The binder covers a largely hydrophobic surface of noranthrone monooxygenase from Trichoderma, formed by neighbouring helices and the loop between them. It is a minibinder of 74 residues.

Target sequence: MNLSGPPLALVATGAIGSAWLSGAIISFSIGGAPAAAAVNQSSAKIWAELYKRGAASMPKFAVGTSLAYILAAYSAYGSGRPWGSYLGASACVLSIVPYTLTVMKDVNGSLHQEAGRDASEETQVSRVRVKGLLDRWITLNLVRGLLPLAGTALGCFAFYHEGF

Starting design: GPPPPEAEEALERAFKRALVFVLTQLLQAAKILIENLEEDGDDDEDDQAIYAISVSLYDAASALKAKLLEELAQ

Here is the predicted structure of the unmutated complex.
């Protein structure tokens, strides 16, 4: 066994964290956002509440997970061990940020705009628009959740090559 | 045995470049966390601790990135 003690703890924390983060993100595409879309009225407001709760927690896990991978890479570099997969894993986890700010910018903005609409101003047209926005959001968010999962794959790959 | 000096220097520069890239991403994520905590008008002791840690992390990561960029310029 080439990996033990603090470096092993860092790799394990990273792999568990990125897998958890992937599942947490994907759960909004499997459950949360479809549930918001299933109601006829106030779907965007329900989505906005889901977004608020996600925004309160997901960056904490992304930062914590990425830090574990960065420290694992630093430890590997200092010991002459391969480090690239650990930094790659960190980059995969952190890529959810630029993905959100670019790929999801318009759909997030449109859904927040609709969530701000007074319920008395909802129309059939606005509800159809929200349902379309939610369908698009579900798809884009599913792809976003795959980014930390790719990080898990790289972290596990690195662990396998050091441990076995 | 250890790699030749030229290969070790190249590996060191590659590591520093990769770390700068990842630190840049980390700074983006930390900034979002800090801004979210500031917007909530934070009155929870746990949130205050997370804010302080996040700011410290941001400052440390920023300083390390600056140091690495300086070393890469040499």
């Amino acid at each position: 066994m080439n990996l033990s003690g603090p470096p092993l703890a860092l790799v394990a924390t990273g792999a568990i964290g990125s897998a958890w983060l992937s599942g947490a993100i994907i759960s909004f595409s499997i459950g949360g956002a479809p549930a918001a879309a299933a109601v006829n009225q106030s779907s965007a407001k329900i989505w906005a509440e889901l977004y608020k709760r996600g925004a309160a927690s997901m960056p904490k896990f992304a930062v914590g997970t990425s830090l574990a991978y960065i420290l694992a890479a630093y430890s590997a570099y200092g010991s002459g061990r391969p480090w690239g997969s650990y930094l790659g894993a960190s980059a995969c986890v952190l890529s959810i940020v630029p993905y959100t700010l670019t790929v999801m910018k318009d759909v997030n903005g449109s859904l927040h705009q609709e969530a701000g609409r007074d319920a008395s101003e909802e129309t059939q047209v606005s509800r159809v628009r929200v349902k379309g926005l939610l369908d698009r959001w579900i798809t884009l968010n599913l792809v976003r959740g795959l980014l930390p999962l790719a990080g898990t794959a790289l972290g596990c790959f690195a662990f396998y090559h050091e441990g076995f | 045995g250890p790699p030749p000096p030229e290969a070790e220097e190249a590996l060191e520069r590659a590591f520093k470049r990769a770390l700068v890239f990842v630190l840049t991403q980390l700074l983006q994520a930390a900034k979002i966390l800090i801004e979210n905590l500031e917007e909530d008008g934070d009155d929870d002791e746990d949130d205050q601790a997370i804010y302080a840690i996040s700011v410290s992390l941001y400052d440390a990561a920023s300083a390390l990135k600056a140091k690495l960029l300086e070393e890469l310029a040499q």

All structures and binding changes here are computed, and none has been checked by measurement. Each variant makes one substitution in the binder's first helix and is compared with the working design, the best one so far.

## Variant 1: L33A

Q: The starting design has no reliable pose, so the contacts of its L33 are unknown. Is L33A neutral for binding?

A: No, it is predicted to be detrimental and is dropped. The pose remains uncertain, so contacts cannot explain why.

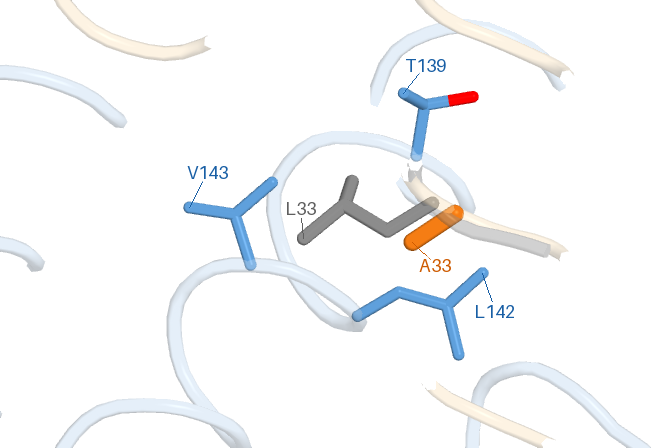
L33A with the old binder laid onto the new pose, showing the old side chain in gray, the new in orange and target T139, L142 and V143 in blue. Throughout, dashed lines are the polar contacts of just the one model drawn; the text follows the consensus of the predictions, so the two can differ.

## Variant 2: F15V

Q: Binder F15 cannot be placed reliably either. Is F15V likely to reinforce the interaction?

A: No, it is predicted to undermine it, again without a trustworthy pose to interpret. The starting design stays.

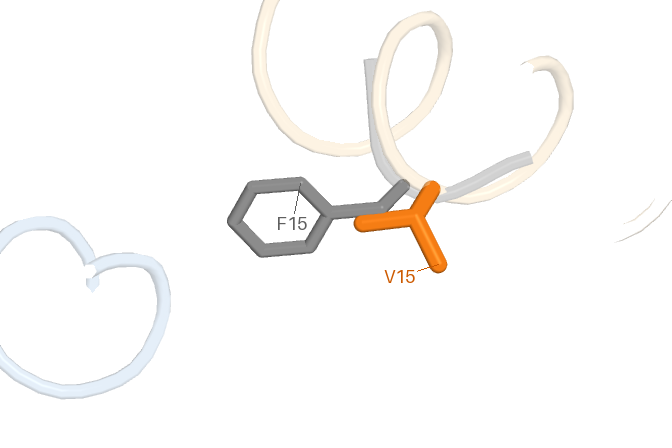
F15V with the old binder laid onto the new pose and no target residue near enough to draw.

## Variant 3: A30I

Q: Binder A30 likewise has no known partner. How would A30I change the interaction?

A: It would strengthen it greatly, by prediction, and this becomes the working design. The binder now takes a definite pose, with I30 against target V63. The larger hydrophobic side chain probably fills space that alanine leaves empty.

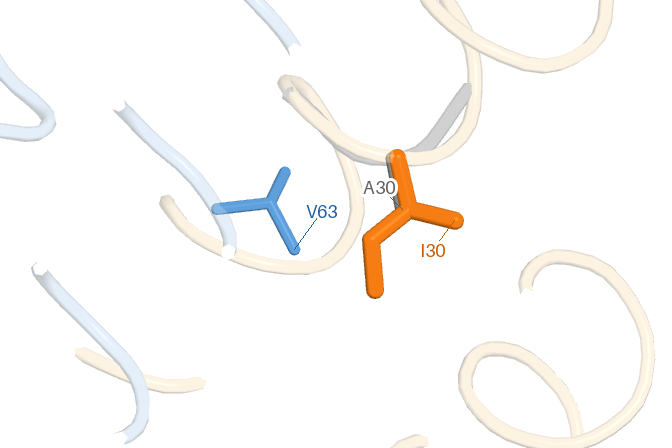
A30I beside target V63.

## Variant 4: Q25V

Q: Binder Q25 rests on target A91 and L94 and hydrogen-bonds to the A91 backbone. Tighter or looser binding after Q25V?

A: Looser, as modelled, so Q25 stays. Valine touches only L94, and binder L19 loses target Y74. A short, branched side chain may reach too little of this surface.

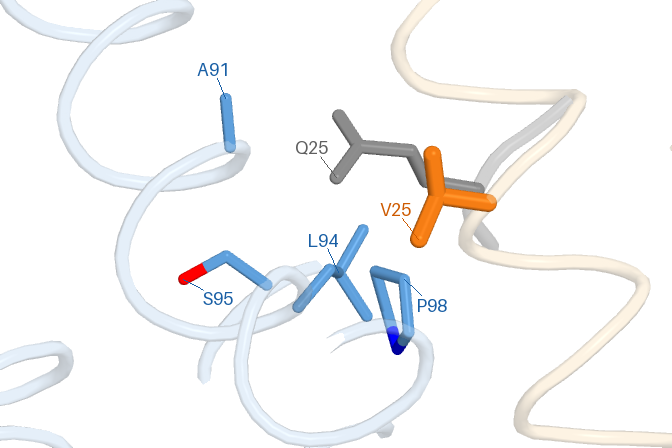
Q25V with target A91, L94, S95 and P98.

## Variant 5: I30L

Q: Binder I30 sits against target V63. Is I30L a neutral change?

A: Yes, it is predicted to be neutral, and I30 stays. Leucine also meets V63, though binder L57 loses target L67. The site seems to accept either hydrophobic shape.

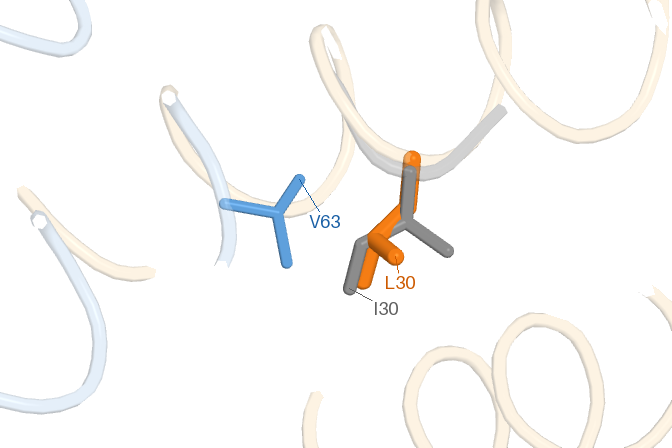
I30L beside target V63.

## Variant 6: L33I

Q: Binder L33 lies against target K60. Is the interaction likely to be reinforced by L33I?

A: Yes, the prediction is a stronger interaction, and L33I joins the working design. I33 touches target P59, K60 and V63, and binder I32 gains P59, although binder L19 loses target Y74. Branching nearer the backbone may fit this patch better.

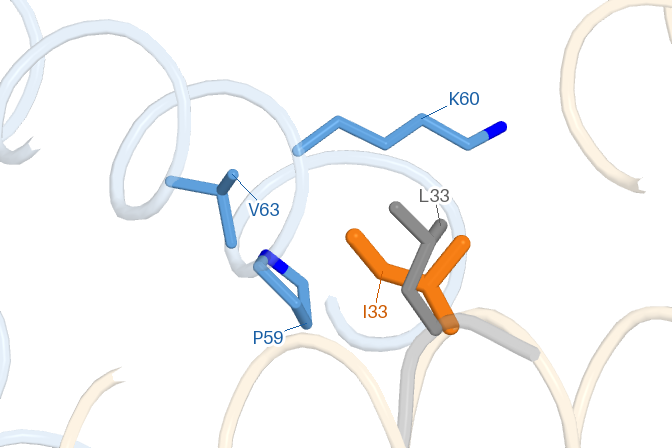
L33I with target P59, K60 and V63.

## Variant 7: L19V

Q: Binder L19 now contacts target L87. What would L19V do to the interaction?

A: It is expected to weaken it, so L19 stays. Valine touches target Y74 and L87, and binder F15 gains target A73, but binder A14 loses target W83. That shift, or valine's lower helix preference, may outweigh the added contacts.

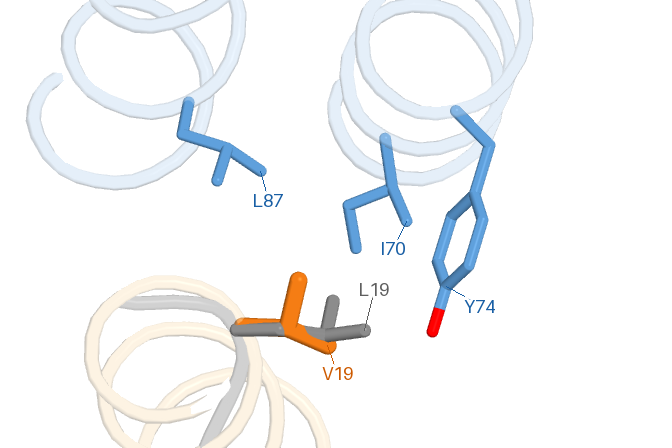
L19V with target I70, Y74 and L87.

## Variant 8: L26R

Q: Binder L26 bridges target V63 and L94. Is binding tighter or looser after L26R?

A: Far looser, by prediction, and L26 stays. The variant has no dependable pose. Arginine probably forces a charge into a hydrophobic space between two target helices, where burial is costly.

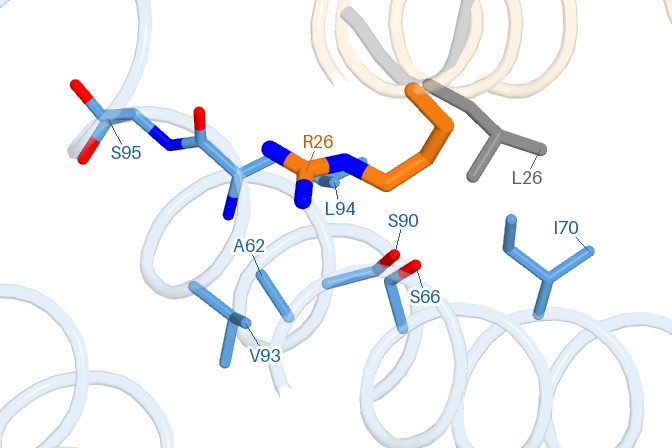
L26R laid onto the earlier design's pose, with target residues including S66, I70, S90 and L94.

## Variant 9: L19Y

Q: With binder L19 resting on target L87, is L19Y neutral as far as binding goes?

A: No, it is computed to be highly detrimental and is dropped. Tyrosine touches target I70, Y74 and L87 and hydrogen-bonds to the I70 backbone, yet binder A14 loses target W83, as it does with L19V. The ring may disturb how the helix seats.

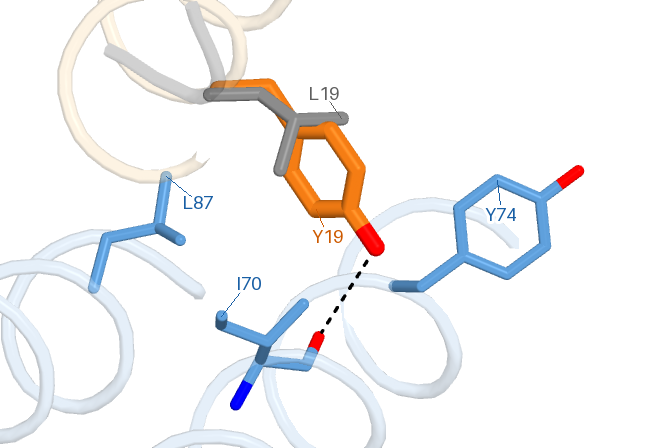
L19Y with target I70, Y74 and L87.

## Variant 10: E12R

Q: Binder E12 only grazes target Y77. Is E12R likely to reinforce binding?

A: No, predicted binding is left about as is, and E12 stays. Arginine also just brushes Y77, which suggests that charge matters little at this edge.

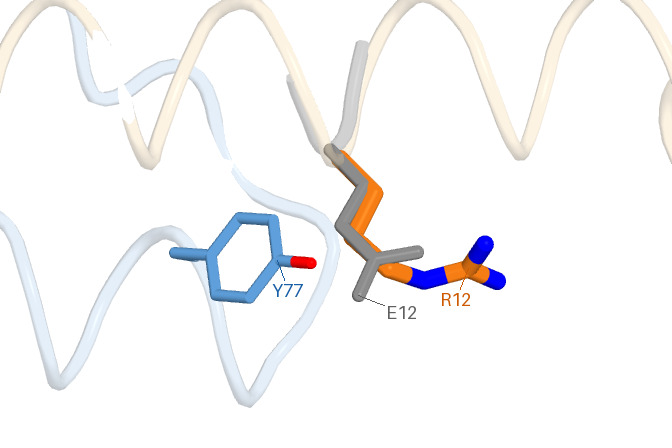
E12R near target Y77.

## Variant 11: L11N

Q: Binder L11 leans on W83 in the target's loop. How would L11N change the interaction?

A: It is predicted to strengthen it greatly, and L11N enters the working design. Asparagine keeps the W83 contact and adds a hydrogen bond to it, while binder F15 gains target A73. A polar partner for this tryptophan probably helps anchor this end of the helix.

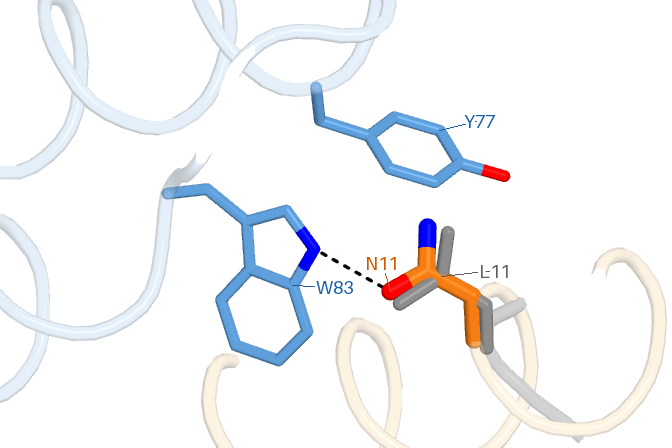
L11N with target Y77 and W83.

## Variant 12: N36Q

Q: Binder N36 hydrogen-bonds to the backbone of target A55. Tighter or looser after N36Q?

A: Neither, really, in the prediction, so N36 stays. Glutamine makes the same bond, suggesting that either amide can reach.

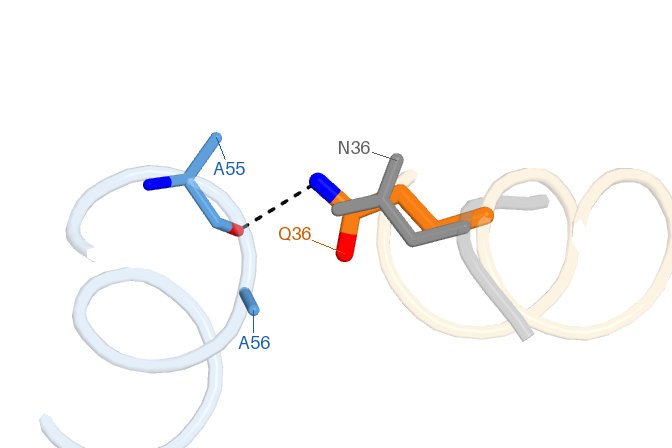
N36Q with target A55 and A56.

## Variant 13: N11E

Q: Binder N11 both touches and hydrogen-bonds to target W83. Is N11E neutral for binding?

A: Yes, it is computed to be neutral, and N11 stays. Glutamate keeps both interactions, though binder A18 loses W83. Both side chains can accept a hydrogen bond, which may be their shared advantage over leucine.

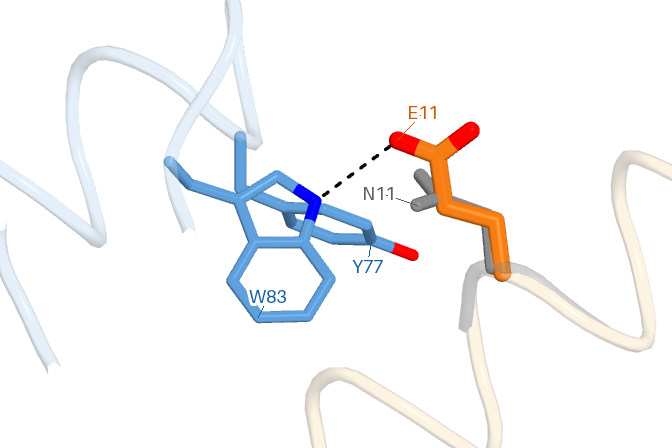
N11E with target Y77 and W83.

## Variant 14: I30V

Q: Binder I30 still meets target V63. Is I30V likely to reinforce the interaction?

A: No, it is expected to leave it much the same, so I30 stays. Valine holds V63, and binder F21 gains target A91. Valine appears large enough to do what alanine cannot.

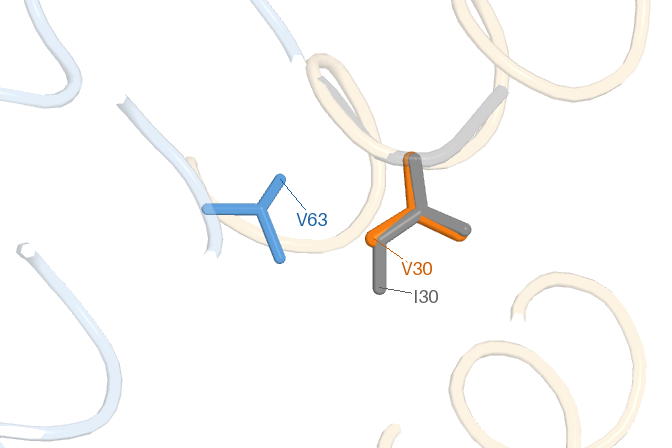
I30V beside target V63.

## Variant 15: F15V

Q: In the working design, binder F15 nestles among target A73, Y74, Y77, W83 and L87. How would F15V change the interaction in this setting?

A: It would weaken it greatly, as modelled, and F15 stays. Valine keeps only Y77 and W83, and binder L19 loses L87. The phenyl ring probably fills an aromatic pocket too large for valine.

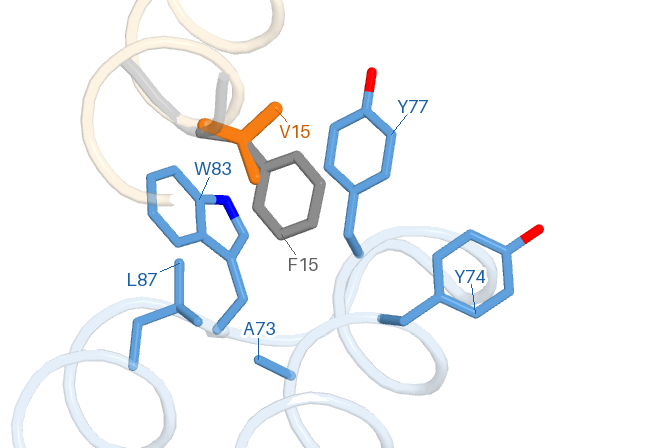
F15V with target A73, Y74, Y77, W83 and L87.

## Variant 16: Q25H

Q: Binder Q25 contacts target A91 and L94, with a hydrogen bond to the A91 backbone. Does Q25H make binding tighter or looser?

A: Neither, by prediction, so Q25 stays. Histidine gives up that bond and lies against target L94 and P98. The bond thus seems dispensable when a side chain reaches other surface, as histidine does and valine does not.

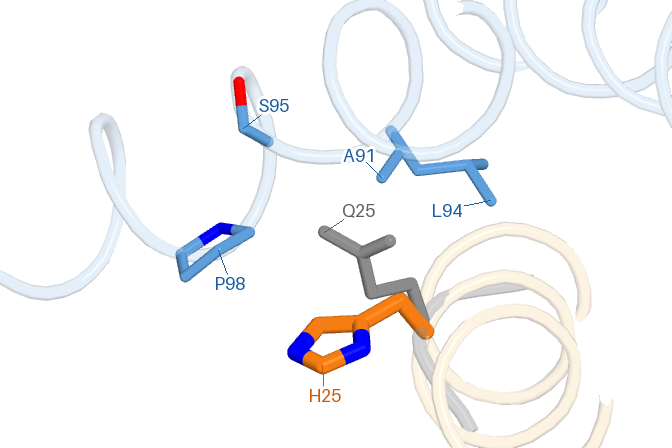
Q25H with target A91, L94, S95 and P98.

## Variant 17: A14S

Q: Binder A14 sits against target W83. Is A14S a neutral change?

A: Yes, predicted binding is about the same, and A14 stays. Serine keeps W83, although binder F15 loses target A73. Either small side chain seems to fit.

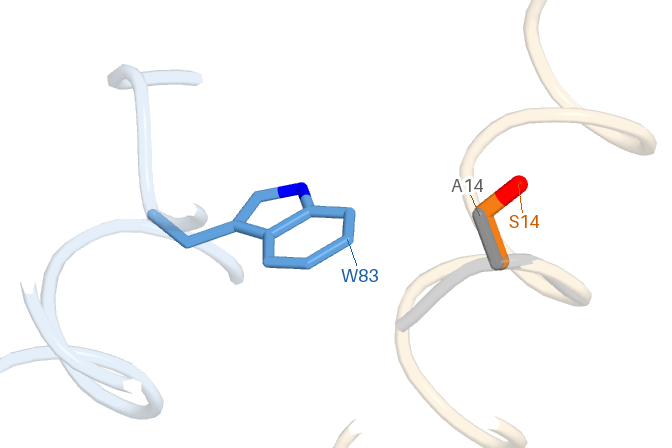
A14S beside target W83.

## Variant 18: Q28M

Q: Binder Q28 touches target V97. Is the interaction likely to be reinforced by Q28M?

A: No, it is modelled as about unchanged, so Q28 stays. Methionine reaches target V97 and P98, and binder F21 gains target A91. The contacts do not explain why this brings no clear gain.

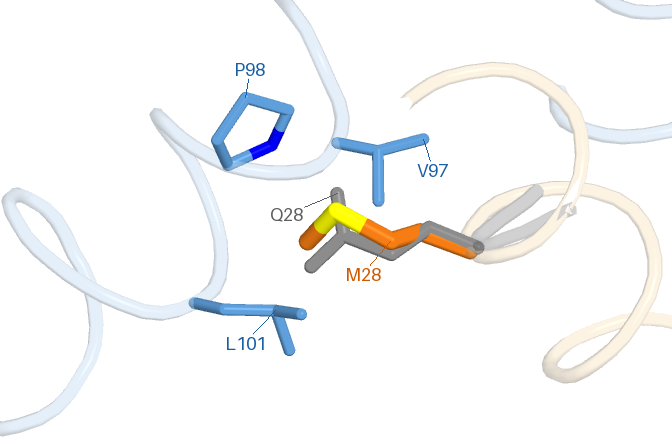
Q28M with target V97, P98 and L101.

## The resulting design

The best design overall carries L11N+A30I+L33I. It is predicted to bind far better than the start, with a confidently modelled interface.

Final sequence: GPPPPEAEEANERAFKRALVFVLTQLLQAIKIIIENLEEDGDDDEDDQAIYAISVSLYDAASALKAKLLEELAQ

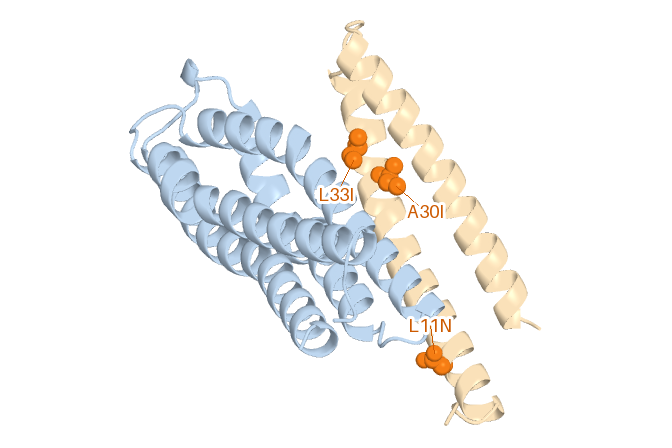
The whole final complex, with the target pale blue, the binder pale orange and the side chains of L11N+A30I+L33I as orange spheres.

## What this target wants

The predictions favor a helix that lays hydrophobic side chains along the target. Binder position 30 needs more than alanine against target V63, and isoleucine, leucine and valine serve about equally. At position 33, isoleucine is preferred beside target P59, K60 and V63. Binder L26 spans target V63 and L94, binder L19 meets target L87, and binder F15 fills the pocket around target Y74, Y77 and W83. Binder A18, V22, I32 and L57 add contacts, but their alternatives are untested.

Among polar positions, the predictions favor a hydrogen-bond acceptor, asparagine or glutamate, at binder position 11 facing target W83. Position 25 takes glutamine or histidine, position 36 takes either amide, and positions 12, 14 and 28 tolerate the substitutions tried.

The predictions argue against arginine at binder position 26, valine at 15 or 25, alanine at 33, and valine or tyrosine at 19. Position 19 also shows that a side chain can touch more of the target while predicted binding gets worse.